The target is an archaeal DUF2769 domain-containing protein.

Target sequence: MEGMKDMSEEERTQAIEKIKEVCKTFCGECPSYKGTGETELAFCALGKSNAIKEEKGCLCPSCPITGQMSLRWNYYCTRGAGKEQSAAGNAEK

Starting nanobody: QVKLEESGGGSVQTGGSLRLTCAASGRTSSINTMGWFRQAPGKEREFVSGIELKYGRTGYADSVKGRFTISRDNAKNTVDLQMNSLKPEDTAIYYCAAFVVTFYHYYLHYEIYWGQGTQVTVSS

Structure prediction before any mutation:
Amino acid sequence: MEGMKDMSEEERTQAIEKIKEVCKTFCGECPSYKGTGETELAFCALGKSNAIKEEKGCLCPSCPITGQMSLRWNYYCTRGAGKEQSAAGNAEK
Amino acid sequence: QVKLEESGGGSVQTGGSLRLTCAASGRTSSINTMGWFRQAPGKEREFVSGIELKYGRTGYADSVKGRFTISRDNAKNTVDLQMNSLKPEDTAIYYCAAFVVTFYHYYLHYEIYWGQGTQVTVSS
């Protein structure tokens, strides 16, 4: 049986939309996110925000999504998605 | 399938401390994150603190960072919130939450379980 890494583009898009439902609980309460005008979510998968500029605290280490995906970084909204931070050699958190 | 029971709430004076405990039972191995939320009268529920159970990583709202500490006891299936230097603005009902997230081939399944809440009152 093939693993989840074999998702089609449509399947991946649907998974990301489900991930955003959880993100509303975490990103919506994040001090770095609030008040920025940013409306996007799931930065751990989609990449960094164009609107979020300041790192005022990060809830992502406790997020069930980053844990389930074995993502080990923080500040995905300002520093990039997990694969971008892995490729950059950023310190794990 | 997961049941949560909070304990440890009560009344204290400004500057005091309380320790909340959330005990999980049922299918506890499926839980990815446990955490605490709070709701004060007339306000929306807000995130307080969480702990991701695979890696033990913690997160805090800025308003409690440095004053509250979340920890887990794997043997007891409990999560504690140590609340120090309490302020009147910390007055709220505190709810324990457990997050279950499972990836399937094509779908993410997710469920949130809530406790009934425990009152914390901080007087001046």
């Amino acid at each position: 049986m093939e693993g989840m890494k074999d998702m089609s583009e449509e399947e991946r898009t649907q998974a990301i939309e489900k991930i955003k439902e959880v993100c509303k609980t975490f990103c919506g309460e994040c001090p770095s996110y609030k008040g920025t005008g940013e409306t996007e979510l799931a930065f751990c998968a989609l990449g960094k925000s164009n609107a979020i500029k300041e790192e005022k605290g990060c809830l992502c280490p406790s997020c069930p999504i980053t844990g389930q995906m074995s993502l080990r970084w923080n500040y995905y909204c300002t520093r990039g998605a997990g694969k971008e931070q892995s490729a950059a050699g950023n310190a794990e958190k | 399938q997961v049941k949560l029971e909070e304990s440890g709430g009560g009344s204290v004076q400004t500057g005091g401390s309380l320790r909340l405990t959330c005990a999980a039972s049922g299918r506890t191995s499926s839980i990815n994150t446990m955490g605490w939320f709070r709701q004060a009268p007339g306000k929306e529920r807000e995130f307080v603190s969480g702990i991701e159970l695979k890696y033990g990583r913690t997160g805090y709202a800025d308003s409690v960072k440095g004053r509250f500490t979340i920890s887990r006891d794997n043997a007891k299936n409990t999560v504690d919130l140590q609340m120090n230097s309490l302020k009147p603005e910390d007055t709220a009902i505190y709810y324990c939450a457990a997050f279950v997230v499972t990836f399937y081939h094509y779908y993410l399944h997710y469920e949130i379980y809530w406790g009934q809440g425990t009152q914390v009152t901080v007087s001046s």

Every structure and every effect on binding described here is a computed prediction rather than a measurement.

The first design, p.Glu52Tyr, is predicted to bind better than the starting nanobody. In the binder's CDR2, Glu52 lies against target Ser62 and Gly67; tyrosine keeps both and also reaches target Pro64. An aromatic ring probably suits this uncharged patch better than a carboxylate, which is costly to bury. Elsewhere, binder Arg45 gains a salt bridge to target Glu29. This design becomes the template, the best so far, on which further swaps are made.

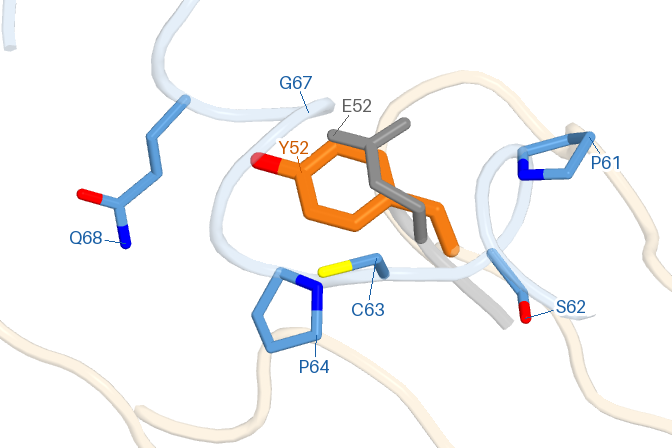
The p.Glu52Tyr swap beside target Ser62, Pro64 and Gly67, with the old side chain in gray, the new one in orange and target residues in blue. Here and below, any dashes link polar atoms that lie close in one sampled model; the description keeps to bonds found in a majority of the models.

With p.Thr58Leu, predicted binding is essentially unchanged. Threonine and leucine alike only graze target Pro61 and Ser62, so the larger hydrophobic side chain seems to find little to cover from this CDR2 position. The template keeps Thr58.

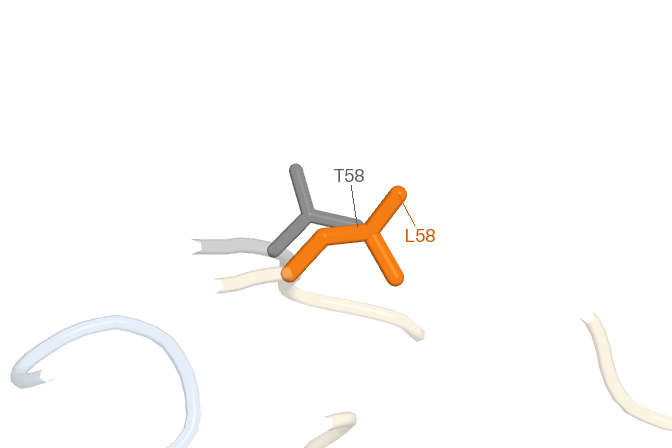
The p.Thr58Leu swap, with no target residue near enough to draw.

The design p.Gly50Leu + p.Tyr107Phe + p.Tyr110Arg scores far below the template. Beforehand, binder Gly50 and Tyr107 just brush target Ser62 and Lys18, respectively, while Tyr110 in CDR3 rests on target Val22. The variant cannot be placed reliably on the target. Leucine may crowd the space left by glycine, and arginine may be a poor partner for valine, but no single swap can be blamed. None is kept.

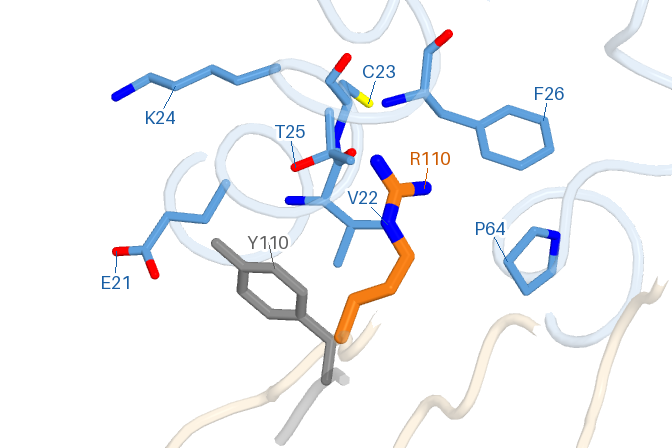
The p.Tyr110Arg swap near target Glu21, Val22 and Thr25, with the variant laid onto the earlier design's pose.

Predicted affinity falls with p.Ile51Gly. This CDR2 isoleucine has only marginal contact with target Ser62, and the variant's binding position is uncertain, so contacts do not explain the loss. Isoleucine here commonly points into a nanobody's core, and removing it may loosen the loop.

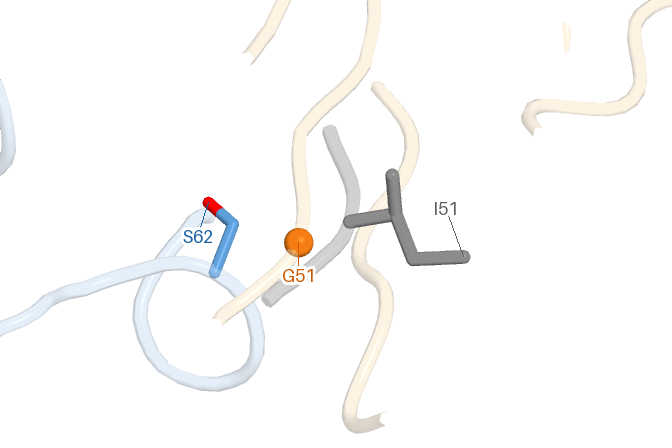
The p.Ile51Gly swap near target Ser62.

Combining p.Tyr55Arg + p.Phe99Trp + p.Leu108Phe gives a better predicted binder. In CDR3, Phe99 touches target Phe26; tryptophan keeps that contact, reaches target Pro64 and hydrogen-bonds to target Thr25, which a phenylalanine side chain cannot do. Binder Leu108 meets target Val22, whereas phenylalanine also spreads over Lys18 and Ile19 on the same helix. In CDR2, Tyr55 skims target Gly67, and arginine finds no lasting partner. The larger CDR3 rings are plausible sources of the gain, though no swap is tested alone. All three enter the template.

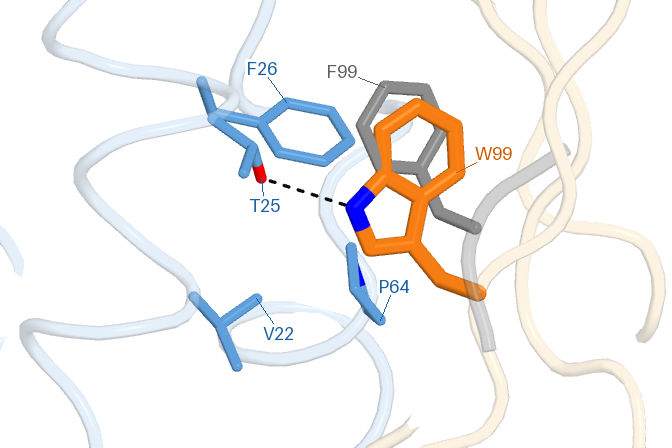
The p.Phe99Trp swap among target Val22, Thr25, Phe26 and Pro64.

Next comes p.Tyr110Phe, and predicted affinity rises. Binder Tyr110 lies across target Glu21 and Val22, and phenylalanine extends this contact to Thr25. Without its hydroxyl, the ring may settle more closely against the target helix. Phe110 is carried forward.

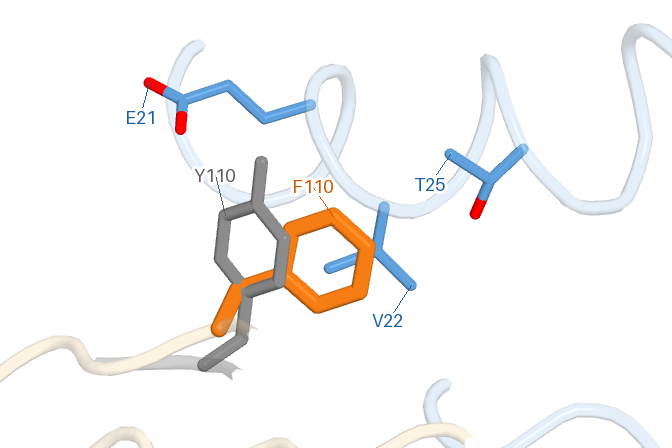
The p.Tyr110Phe swap beside target Glu21, Val22 and Thr25.

The p.Trp99Tyr design is predicted to bind much worse. Like tryptophan, tyrosine contacts target Phe26 and Pro64, but its hydrogen bond goes to the backbone of target Thr25. The salt bridge from binder Glu44 to target Lys34 also disappears. Since the local partners are so similar, the size and bonding geometry of the indole may be what matters. Trp99 stays.

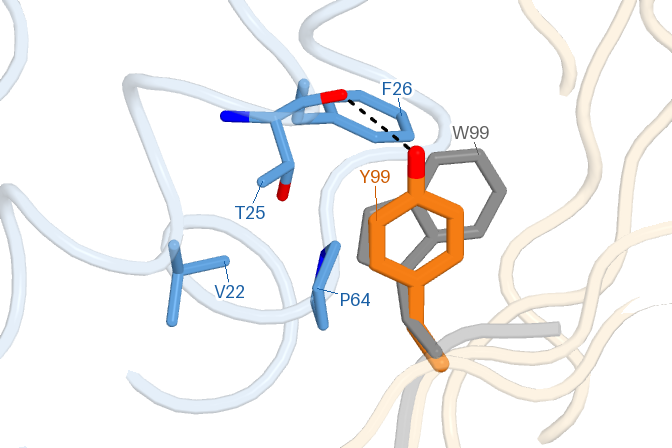
The p.Trp99Tyr swap with target Thr25, Phe26 and Pro64.

With p.Phe103Pro, predicted binding is sharply reduced. Phe103 in CDR3 leans on target Ala15, while proline meets target Gln68 instead. Binder Phe108 shifts too, trading target Lys18 and Val22 for Ile19 and Ile65. Proline removes the aromatic ring and restricts the backbone, which may reshape the loop.

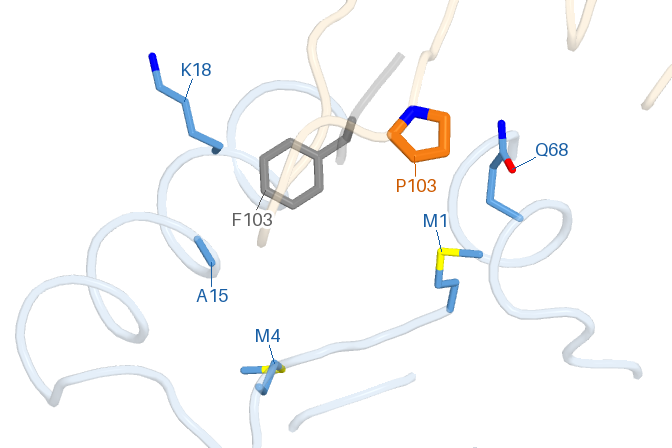
The p.Phe103Pro swap near target Ala15, Lys18 and Gln68.

At the same position, p.Phe103Tyr scores far below the template. The ring leaves target Ala15 to lie against target Gln68 and hydrogen-bond with it. Farther away, binder Glu44 loses its salt bridge, and binder Tyr60 loses its backbone pairing with target Cys58. Both replacements at 103 move toward Gln68, suggesting that phenylalanine helps hold the loop in place and that being aromatic is not enough. The template retains Phe103.

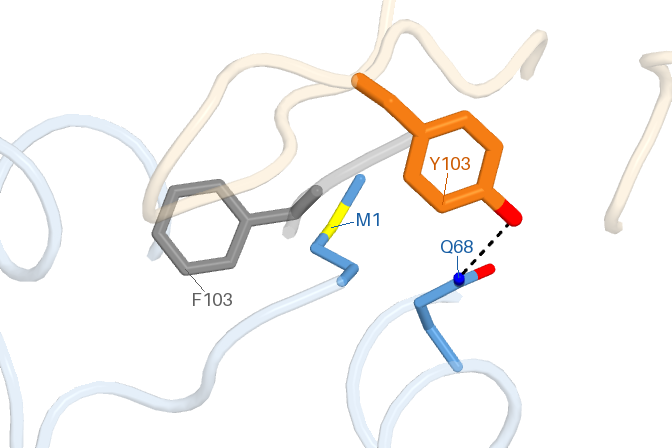
The p.Phe103Tyr swap near target Met1 and Gln68, with the old binder laid onto the new pose.

The swap p.Val101Asn makes a much poorer predicted binder. Val101 in CDR3 sits between target Val22 and Pro64, and its backbone hydrogen-bonds to target Gln68. Asparagine keeps only a glancing contact with Gln68. Although it is close to valine in size, its polar amide probably fits poorly between nonpolar neighbors.

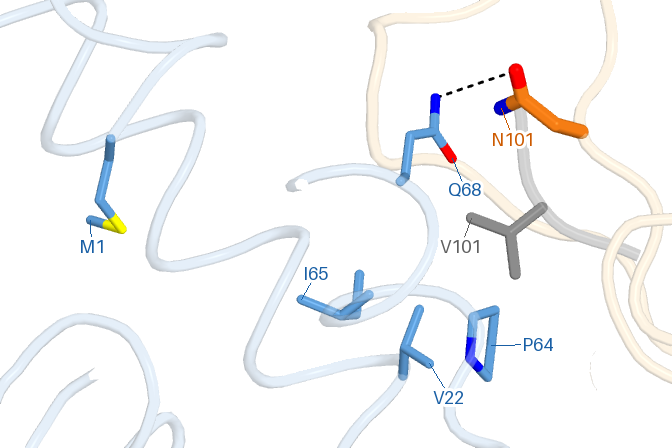
The p.Val101Asn swap among target Val22, Pro64, Ile65 and Gln68.

For p.Phe110Trp, predicted affinity falls steeply. Both rings touch target Glu21, Val22 and Thr25, so the contacts offer no clear explanation. Phenylalanine outperforms both tyrosine and tryptophan here, which suggests a preference for a compact ring with no polar group.

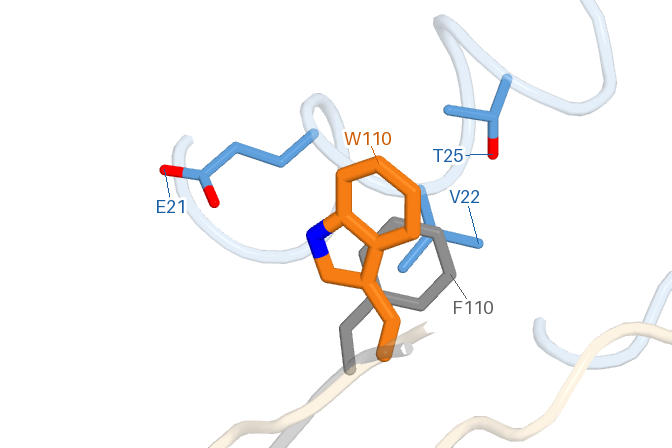
The p.Phe110Trp swap beside target Glu21, Val22 and Thr25.

The p.Val101His design is predicted to bind far worse than the template. Histidine hydrogen-bonds to target Gln68 but gives up valine's contacts with target Val22 and Pro64. As with asparagine, binder Tyr52 loses target Pro64 and binder Phe103 loses target Ala15. New hydrogen bonds apparently cannot replace a small hydrophobic side chain here, and Val101 remains.

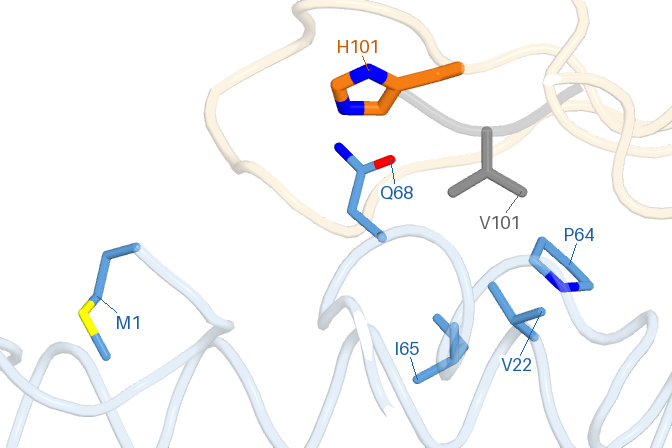
The p.Val101His swap among target Val22, Pro64, Ile65 and Gln68.

In CDR1, p.Thr33Gly greatly reduces predicted binding. Threonine nestles against target Phe26 and Pro64 and hydrogen-bonds to the backbone of target Ser62, using both its nonpolar and polar character. Glycine makes no stable contact, and binder Asn32 and Tyr52 also come away from Pro64. Thr33 seems to support its neighbors, and it stays in the template.

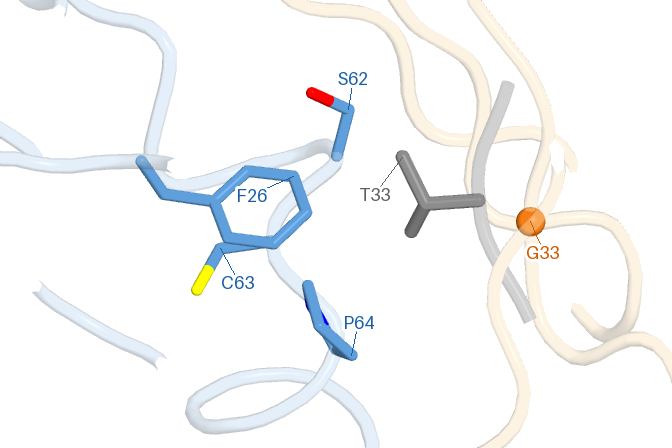
The p.Thr33Gly swap with target Phe26, Ser62 and Pro64.

The design carrying p.Tyr106Arg scores about level with the template. Tyr106 in CDR3 scarcely reaches target Glu11, whereas arginine forms a salt bridge with it. Charge pairs exposed to water often add little, which may be the case here. The swap is not adopted.

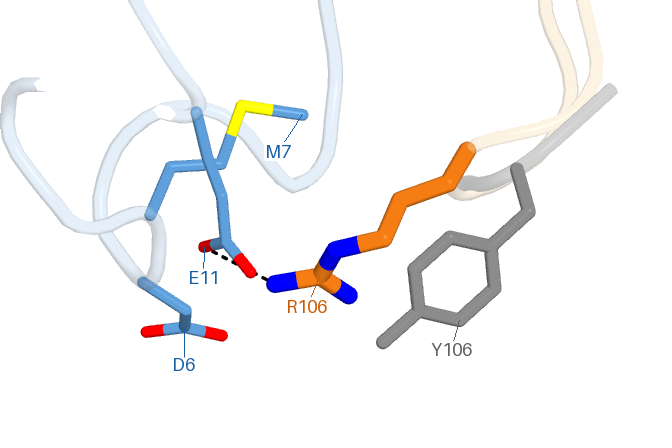
The p.Tyr106Arg swap near target Asp6, Met7 and Glu11.

With p.Gly59Lys, the nanobody is a far poorer predicted binder. Gly59 in CDR2 lightly touches target Cys58, Leu59 and Ser62, and no dependable complex emerges for the variant. The adjacent binder Tyr60 pairs its backbone with that of target Cys58, so a long, charged side chain may obstruct this close approach. Glycine is retained.

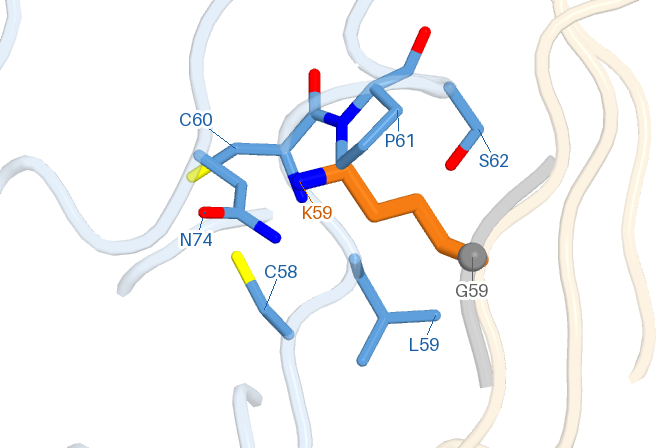
The p.Gly59Lys swap near target Cys58, Leu59 and Ser62, with the variant laid onto the earlier design's pose.

Predicted binding is improved by p.Asn32Asp. Asn32 in CDR1 rests on target Pro64; aspartate, nearly identical in shape, keeps that contact and adds a hydrogen bond to target Gln68. Its carboxylate is plausibly a better acceptor for the glutamine amide. The gain comes despite binder Arg57 moving close to the like charge of target Arg72, and the swap is kept.

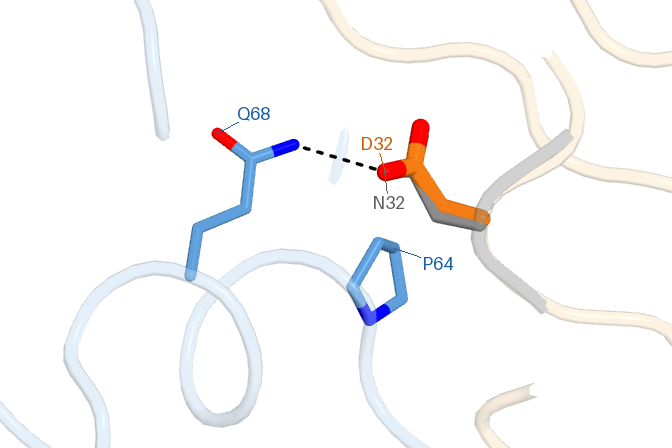
The p.Asn32Asp swap beside target Pro64 and Gln68.

The best design overall is p.Asn32Asp + p.Glu52Tyr + p.Tyr55Arg + p.Phe99Trp + p.Leu108Phe + p.Tyr110Phe. It is predicted to bind far better than the starting nanobody, and its interface is modelled with confidence.

Final nanobody: QVKLEESGGGSVQTGGSLRLTCAASGRTSSIDTMGWFRQAPGKEREFVSGIYLKRGRTGYADSVKGRFTISRDNAKNTVDLQMNSLKPEDTAIYYCAAWVVTFYHYYFHFEIYWGQGTQVTVSS

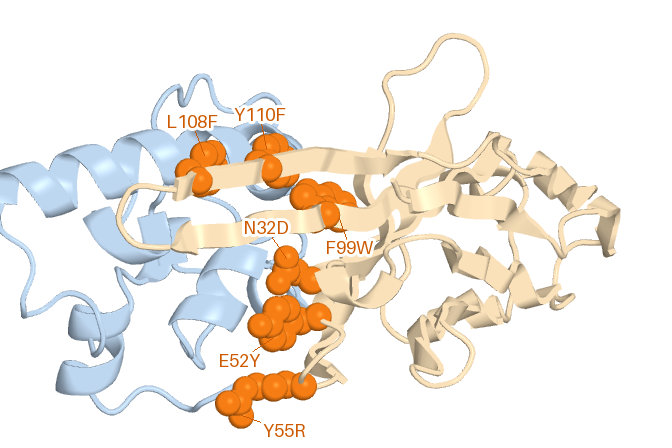
The whole final complex, with the target in pale blue, the binder in pale orange and side chains that differ from the start as orange spheres.

Against this target, the predictions favor a binder that covers two adjoining, largely nonpolar surfaces. Around target Phe26 and Pro64, they favor tryptophan at binder position 99, tyrosine at 52, a small hydrophobic valine at 101 and a hydrogen-bonding threonine at 33, with aspartate at 32 to engage target Gln68. Along the target helix from Lys18 to Thr25, they favor phenylalanine at binder positions 103 and 110, and probably at 108, where it is tested only in combination. The framework contributes in the model too: binder Phe47 covers target Phe26, Glu29 and Leu59, binder Glu44 and Arg45 pair with target Lys34 and Glu29, and binder Tyr60 and Asp62 make backbone hydrogen bonds to target Cys58 and Lys56.

The predictions argue against polar side chains at binder position 101, tyrosine at 99, proline or tyrosine at 103, tryptophan at 110, lysine at 59, and glycine at 33 or 51. The swaps tried at 58 and 106 make little difference. New hydrogen bonds appear to help predicted binding when the surrounding nonpolar packing is preserved, and do not make up for its loss.